The target is a DUF4248 domain-containing protein from Bacteroides.

Target sequence: MKGTDSTEEFRIRSYGKGELALMYFPGKTPKVAGKSFKKFVDEHPGLRDSLAKTGLKPLSRTYTPAQVRLIVEALGEP

Starting nanobody, numbered sequentially along its chain: EVQLVESGGGLVQAGGSLRLFCAASGFTFSEYAMAWLRQAPGKRREWVATILSDGRTKYADSVKDRFTISRDNAKNTVSLQMNSLKPEDTAIYFCARGKFPFFFKKEENYAYWGQGTQVTVSS

Predicted starting complex, target first:
């Protein structure tokens, strides 16, 4: 069934960076989803800085719940 | 330059149906989630439904299973099919787009709005 209602609530928790990117771009490969998601983070005024203040590093593989909250407040939920 | 124009509002009896349309221009429509919000007299605007760019849909509990949001990326339109209408559905309905392309529930995250279309449901 195409267009199935997505009624499941998005939960604030730890997510893998690839995991979260694929939630935002579910029809993409992991590489493309990651690249697409990074574009929106970089283009948002202030989100990258806010994430850096929480200690997020470029090589981190996961987001903390606090970082996930910042992301969804800035960009919206997947 | 973003423009959203709603149409299709009107007066309908309880239990009836109505279909709203929103024509969008001035942005890459296919890349953005689109939403309907509504404002009943004396209340704040509340989120009703969202359709994401990939076609996934989300609904407020109060309209789930009665309302269906859809989009046509070729025509840059969003529609809201409203079935089993109740008097409490009476409101001005707004087509809206957020500052960013994904899902927001809160009114303050929507930067672009149409002028709204009145839906009145009589008992």

All structures and binding outcomes here are computed predictions, not laboratory measurements.

## Positions 104 and 109

Binder Phe104 rests against target Ala74, Leu75 and Gly76, while binder Asn109 makes no lasting contact. After Phe104Leu/Asn109Thr, how well does this nanobody bind?

Far less well, by prediction, with no reliable placement on the target. Leucine may cover too little surface, though either replacement could be responsible. The starting design remains the reference, the best so far, on which each step builds.

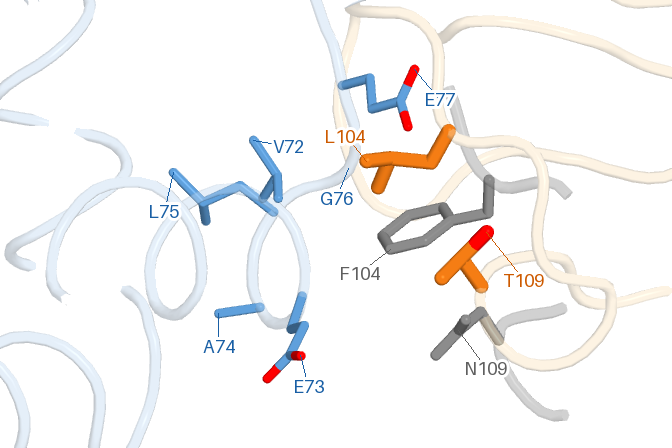
Phe104Leu/Asn109Thr laid onto the reference pose, with old side chains gray, new ones orange and target Val72 to Glu77 blue. Throughout, dashed lines are the polar contacts of just the one model drawn; the text counts only contacts that most of the models share.

## Positions 52 and 54

Binder Leu52 and Asp54 graze target Pro78 and Pro26, respectively. Does the Leu52Asn/Asp54Thr variant hold on more tightly?

Seemingly not; its predicted grip loosens. Asn52 loses touch, while Thr54 still brushes Pro26. Despite gains elsewhere, binder Arg56 loses its hydrogen bond to target Met23 and binder Phe104 leaves target Ala74, which may explain the decline.

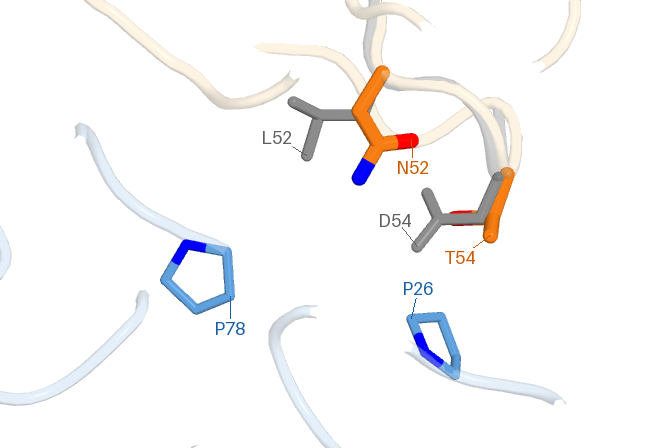
Leu52Asn/Asp54Thr near target Pro26 and Pro78, with the old binder laid onto the new pose.

## Positions 57 and 103

Binder Thr57 and Phe103 form backbone hydrogen bonds with target Ser6 and Glu77, respectively. Does Thr57Lys/Phe103Tyr weaken or strengthen the grip?

It is predicted to weaken it. Tyr103 keeps its bond, but Lys57 only skims target Gly3, Thr4 and Ser6. Binder Arg56 and Lys58 also lose their hydrogen bonds, suggesting that their loop, CDR2, is disturbed.

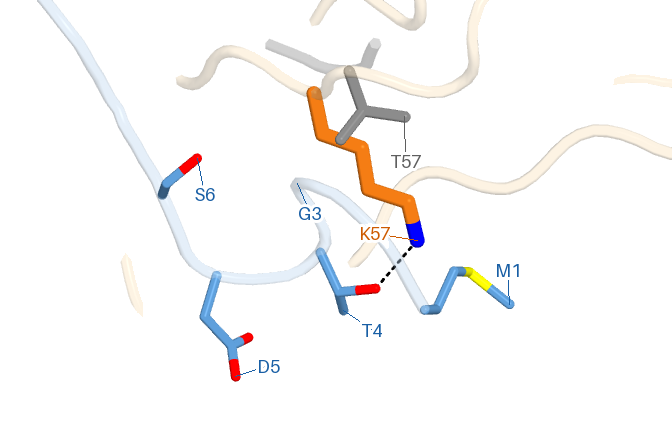
Thr57Lys beside target Gly3, Thr4, Asp5 and Ser6.

## Positions 59 and 104

Binder Tyr59 brushes target Asp5, and binder Phe104 covers target Ala74 to Gly76. Consider Tyr59Ser/Phe104Tyr: does it raise, lower or preserve binding?

It lowers predicted binding. Tyr104 hydrogen-bonds to the backbone of Ala74 and Leu75, but Ser59 loses contact. Binder Asp61 nears target Glu9 and binder Arg56 releases target Met23, so charge repulsion and a lost bond may outweigh the gains.

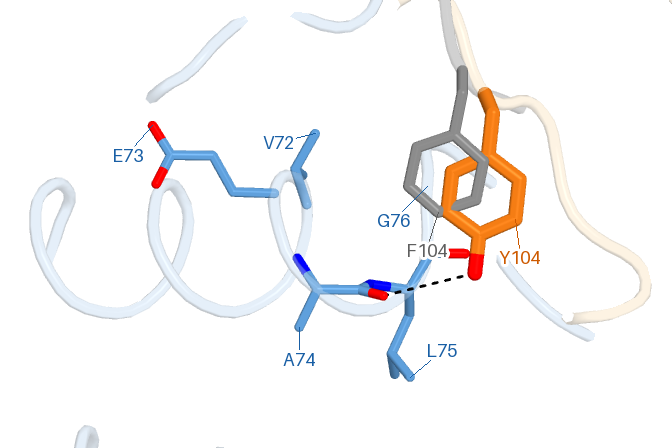
Phe104Tyr against target Val72 to Gly76.

## Positions 102 and 104

Binder Phe102 nestles among target Tyr24, Phe25, Phe40, Leu75 and Gly76, sharing the last two with binder Phe104. After Phe102Arg/Phe104Gln, how well does the nanobody bind?

Much less well, the prediction suggests, and no dependable pose emerges. Charged and polar side chains probably suit this oily patch poorly, since burying them means stripping away their water.

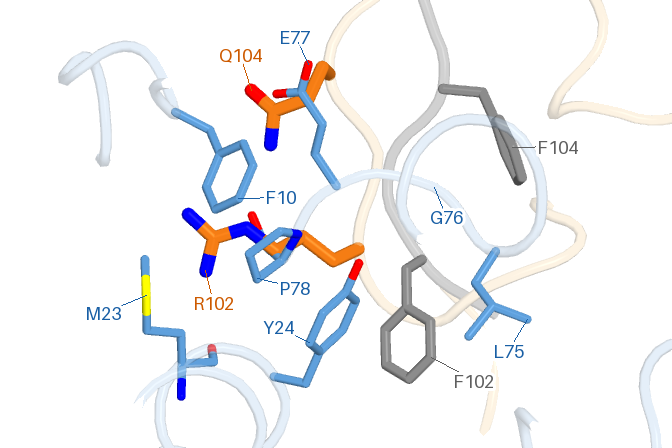
Phe102Arg/Phe104Gln laid onto the reference pose near target Tyr24, Leu75 and Gly76.

## Positions 54 and 58

Binder Asp54 grazes target Pro26, and binder Lys58 hydrogen-bonds to the backbone of target Pro78. Does the Asp54Glu/Lys58Glu variant hold on more tightly?

Apparently not; the modelled grip loosens. The pose shifts, Glu54 brushes target Gly27, and Glu58 finds no steady partner. Glutamate cannot donate lysine's hydrogen bond and may be repelled by target Glu77.

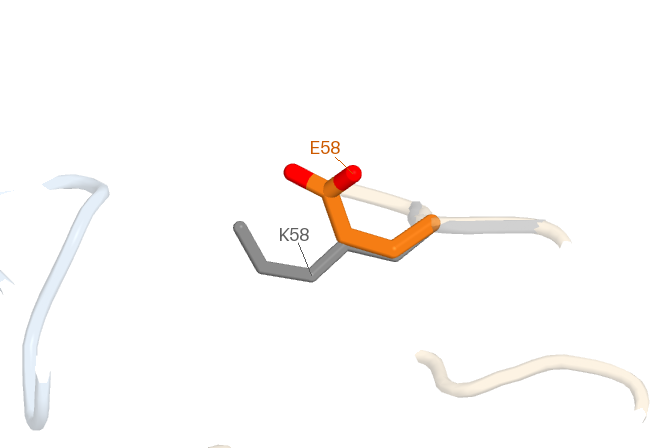
Lys58Glu, with the old binder laid onto the new pose and no target residue close enough to draw.

## Positions 57 and 103 again

The backbones of binder Thr57 and Phe103 pair with target Ser6 and Glu77. Would Thr57Arg/Phe103Asn weaken or strengthen the grip?

It greatly weakens the predicted grip, leaving the binder's placement uncertain. Both new residues could in principle make the same backbone bonds, so the original side chains may help position the loops.

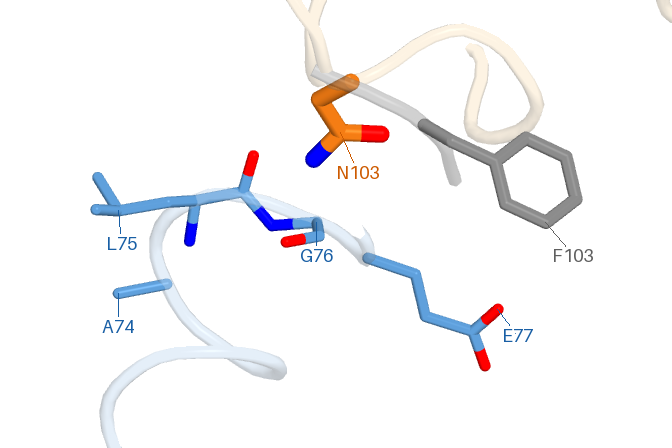
Phe103Asn beside target Ala74 to Glu77.

## Positions 100 and 102

Binder Phe100 leans on target His44, Pro45 and Leu75, while binder Phe102 occupies the patch around target Tyr24. Does Phe100Leu/Phe102Thr raise, lower or preserve binding?

It sharply lowers computed binding, and no convincing complex forms. Both side chains shrink, and threonine seems particularly ill suited to covering a broad hydrophobic surface, though its effect is not isolated.

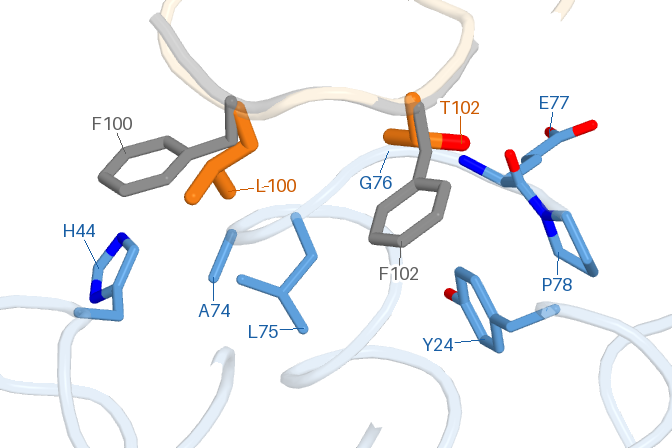
Phe100Leu/Phe102Thr laid onto the reference pose near target Tyr24, His44 and Leu75.

## Positions 102 and 103

Binder Phe102 touches target Tyr24, Phe25 and Phe40, and binder Phe103 lies along target Glu77. After Phe102Met/Phe103Lys, how well does the nanobody bind?

Less well, by prediction, and in a different pose. Met102 meets target Tyr24 and Gly76 to Pro78 and bonds to the Leu75 backbone, while Lys103 bonds to the backbone of target Glu73. Methionine misses Phe25 and Phe40, which may be costly.

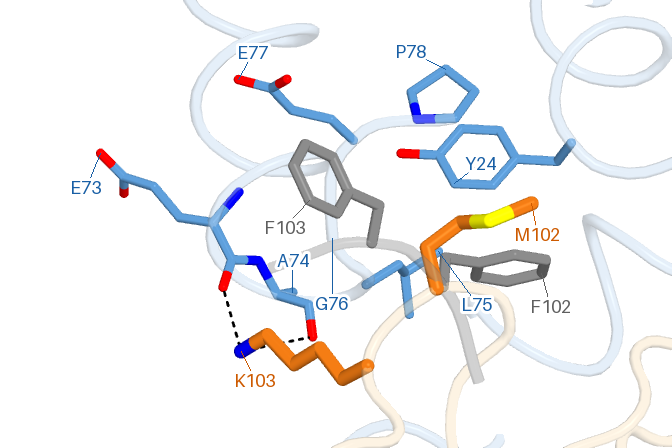
Phe102Met/Phe103Lys with target Tyr24 and Glu73 to Pro78.

## Positions 31 and 100

Binder Glu31, in CDR1, has no steady partner, while binder Phe100, in CDR3, touches target His44, Pro45 and Leu75. Does the Glu31Ser/Phe100Lys variant hold on more tightly?

Seemingly yes; predicted binding improves, and this becomes the reference. The pose shifts as Lys100 hydrogen-bonds to the backbone of target Glu73. Binder Phe102 gains a backbone bond with target Leu75, and binder Arg56 switches from target Met23 to Tyr24. These bonds may seat the loops better, and both replacements make the binder more positive, which could suit the site's glutamates.

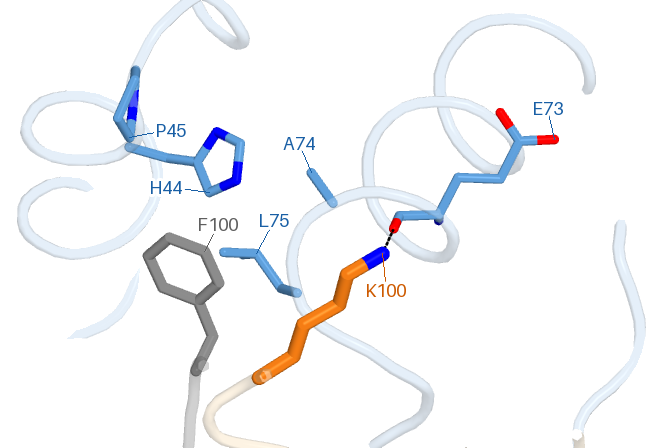
Phe100Lys with target His44, Pro45, Glu73 and Leu75.

## Positions 102 and 104 again

Binder Phe102 sits in the target's aromatic patch, and binder Phe104 now touches target Glu73 and Gly76. Does Phe102Tyr/Phe104Tyr weaken or strengthen the grip?

It is predicted to weaken it severely, with no trustworthy pose. Each ring gains only a hydroxyl. Tyr104 allowed a pose earlier, in another background, so a buried hydroxyl at 102 is the likelier, though unproven, cause.

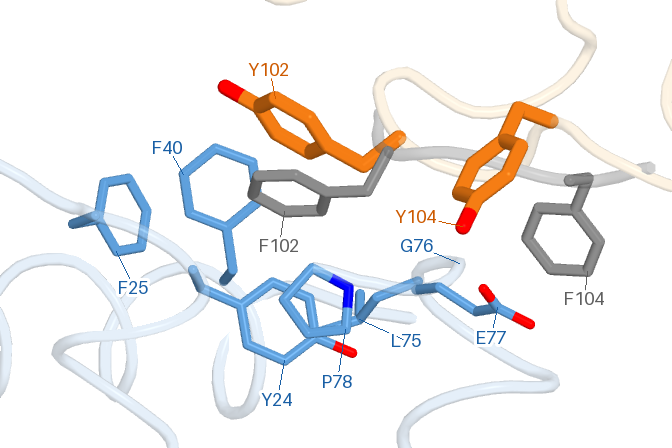
Phe102Tyr/Phe104Tyr laid onto the reference pose near target Tyr24, Phe25 and Phe40.

## Positions 56 and 103

Binder Arg56 bonds to the backbone of target Tyr24 and touches Pro26; binder Phe103 lies against target Glu77 and Pro78. Consider Arg56Ala/Phe103Arg: does it raise, lower or preserve binding?

It greatly lowers expected binding, and the binder has no clear placement. Alanine cannot supply arginine's hydrogen bond, and losing the ring probably loosens a second anchor.

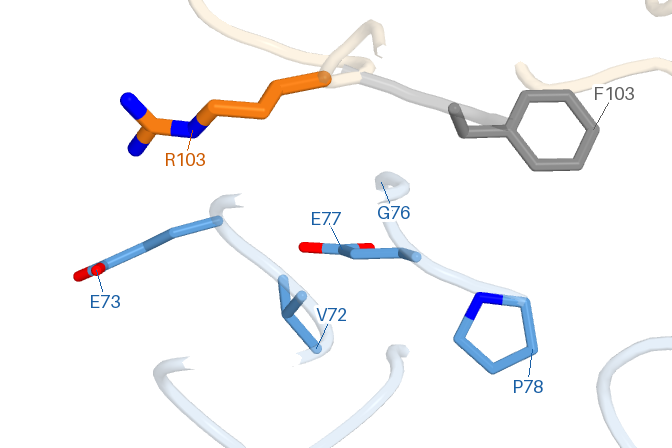
Phe103Arg laid onto the reference pose near target Gly76, Glu77 and Pro78.

## Positions 33 and 111

Neither binder Ala33, in CDR1, nor Ala111, in CDR3, steadily touches the target. After Ala33Val/Ala111Asp, how well does the nanobody bind?

Better than before, by prediction, so both replacements join the reference. Neither new residue makes a lasting contact, and binder Phe104 leaves target Gly76. The contacts do not explain the gain.

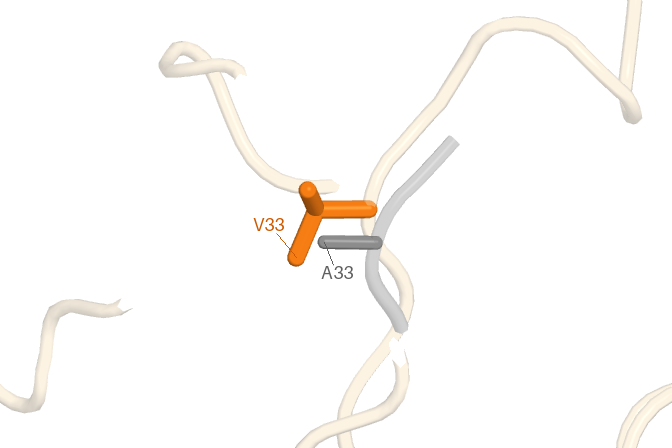
Ala33Val, with no target residue close enough to draw.

## Positions 99 and 104

Binder Lys99 and Phe104 both lack steady target contacts in this reference. Does the Lys99Leu/Phe104Pro variant hold on more tightly?

Seemingly not; its computed grip loosens drastically, and no reliable pose remains. Proline restricts the backbone and might distort CDR3, or Lys99 may support that loop's shape.

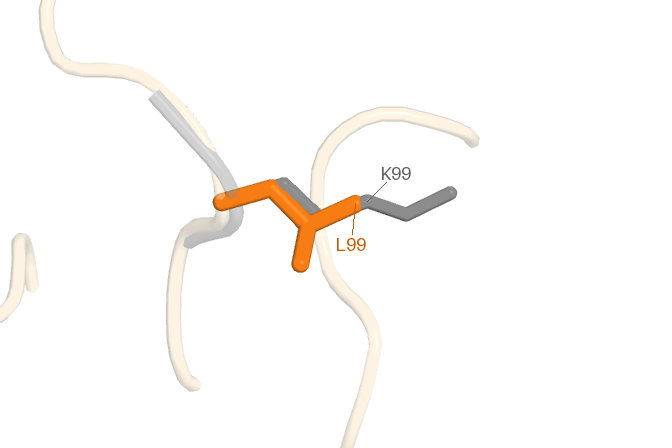
Lys99Leu laid onto the reference pose, with no target residue near enough to show.

## Positions 56 and 101

Binder Arg56 engages target Tyr24 and Pro26, while binder Pro101 rests on target Phe40 and Leu75. Would Arg56Asn/Pro101Gln weaken or strengthen the grip?

It weakens the modelled grip greatly, leaving the pose unresolved. Asparagine may be too short to reach Tyr24, and glutamine puts a flexible, polar group where a rigid, nonpolar ring sat.

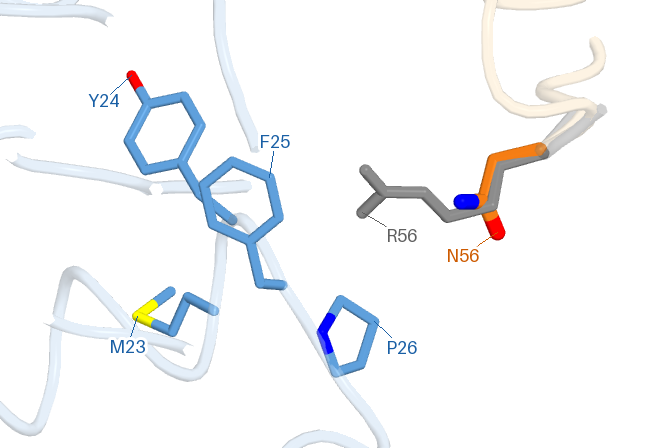
Arg56Asn laid onto the reference pose beside target Met23 to Pro26.

## Glycine at 56, tyrosine at 103

Binder Arg56 and Phe103 hydrogen-bond to target Tyr24 and Glu77, respectively. Does Arg56Gly/Phe103Tyr raise, lower or preserve binding?

It lowers predicted binding steeply, without a credible pose. Tyr103 kept its contacts in an earlier step, so suspicion falls more on glycine, which removes the side chain and makes the backbone more flexible.

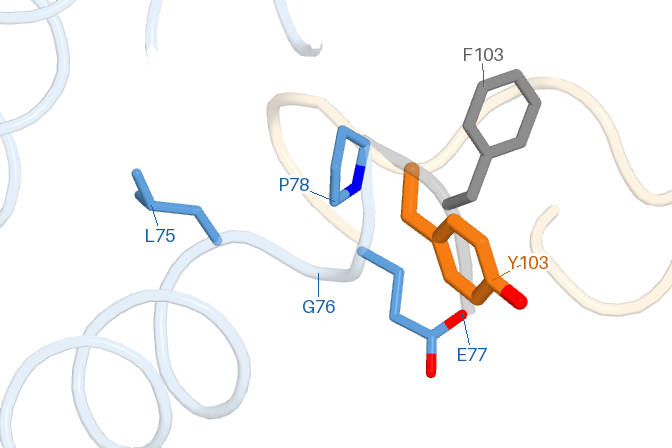
Phe103Tyr beside target Leu75 to Pro78.

## Threonine at 56, methionine at 103

Binder Arg56 reaches target Tyr24 and Pro26, and binder Phe103 pairs with target Glu77. After Arg56Thr/Phe103Met, how well does the nanobody bind?

It is expected to bind far less well. In a shifted pose, Thr56 merely skims target Phe25 and Lys28, and Met103 only brushes Glu77. Binder Lys58 also releases target Pro78, so lost hydrogen bonds probably contribute.

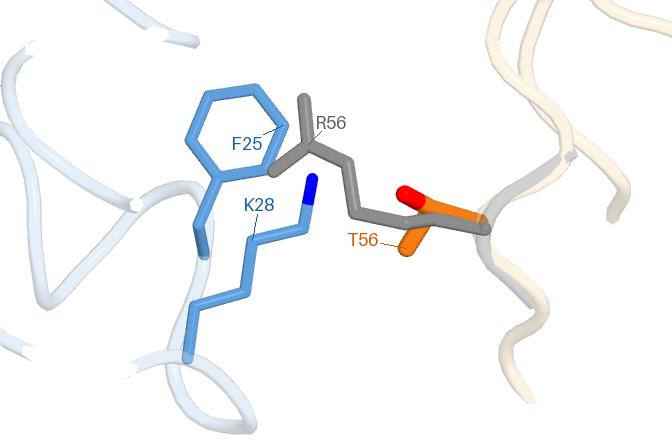
Arg56Thr near target Phe25 and Lys28, with the old binder laid onto the new pose.

## Positions 56 and 100

Binder Arg56 and Lys100 hydrogen-bond to the target backbone at Tyr24 and Glu73. Does the Arg56Phe/Lys100Phe variant hold on more tightly?

Apparently not; its predicted grip is much looser. The binder adopts another pose, with Phe56 on target Pro26 and Gly27, and Phe100 on target Phe40 and Leu75. These rings cannot donate hydrogen bonds, and their packing seemingly fails to compensate.

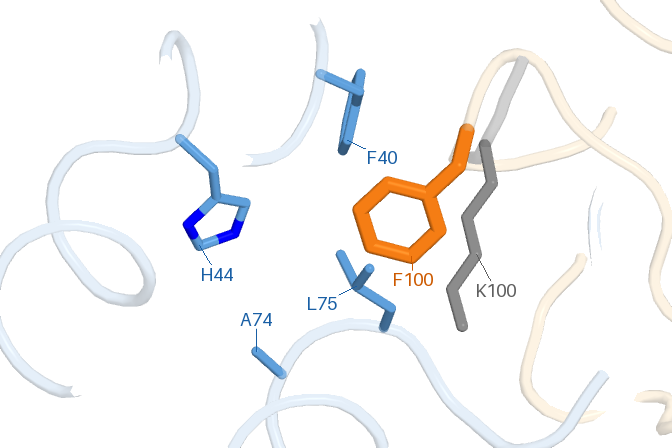
Lys100Phe near target Phe40, His44 and Leu75, with the old binder laid onto the new pose.

## Positions 102 and 105

Binder Phe102 fills the target's aromatic patch, and binder Lys105 forms a salt bridge with target Glu9. Does Phe102Gly/Lys105Asp weaken or strengthen the grip?

It weakens the computed grip severely, and no dependable placement is found. Glycine would leave the patch uncovered, and aspartate would face a like charge; either could explain the loss.

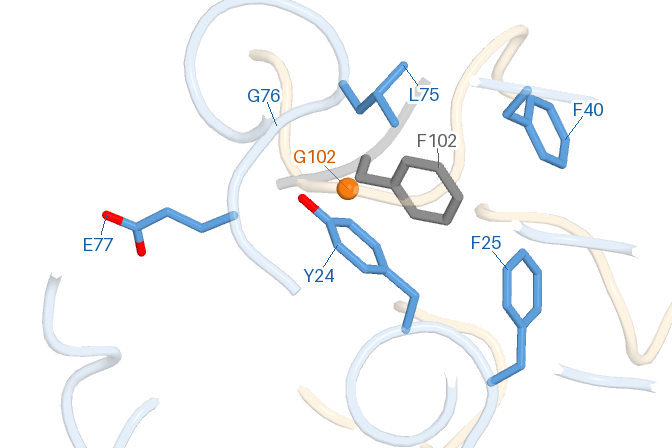
Phe102Gly among target Tyr24, Phe25, Phe40 and Leu75.

## Which design comes out best?

The design carrying Glu31Ser/Ala33Val/Phe100Lys/Ala111Asp has a confidently modelled interface and is predicted to bind far better than the start.

Its sequence: EVQLVESGGGLVQAGGSLRLFCAASGFTFSSYVMAWLRQAPGKRREWVATILSDGRTKYADSVKDRFTISRDNAKNTVSLQMNSLKPEDTAIYFCARGKKPFFFKKEENYDYWGQGTQVTVSS

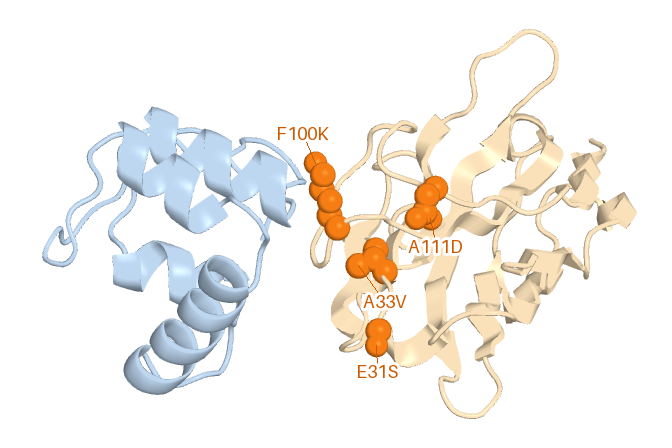
The final complex, with the target pale blue, the binder pale orange and side chains that differ from the start as orange spheres.

## What does this target want from a binder?

The predictions favor a hydrophobic center in CDR3: Pro101 against target Phe40 and Leu75, and Phe102 among target Tyr24, Phe25, Phe40, Leu75 and Gly76. Binder Phe102 and Phe103 also pair their backbones with target Leu75 and Glu77, and phenylalanine is favored at both positions.

Around that center, they favor long, positive side chains. Binder Arg56, Lys58 and Lys100 hydrogen-bond to the target backbone at Tyr24, Pro78 and Glu73, respectively, while binder Lys105 pairs with target Glu9.

Because replacements come in pairs, individual preferences remain inferences. The predictions argue against shrinking binder Phe102 or making it polar, replacing Arg56, or putting acidic residues at 58 or 105. They also favor keeping Phe104: it ends without a steady contact, yet every variant that replaces it fares worse.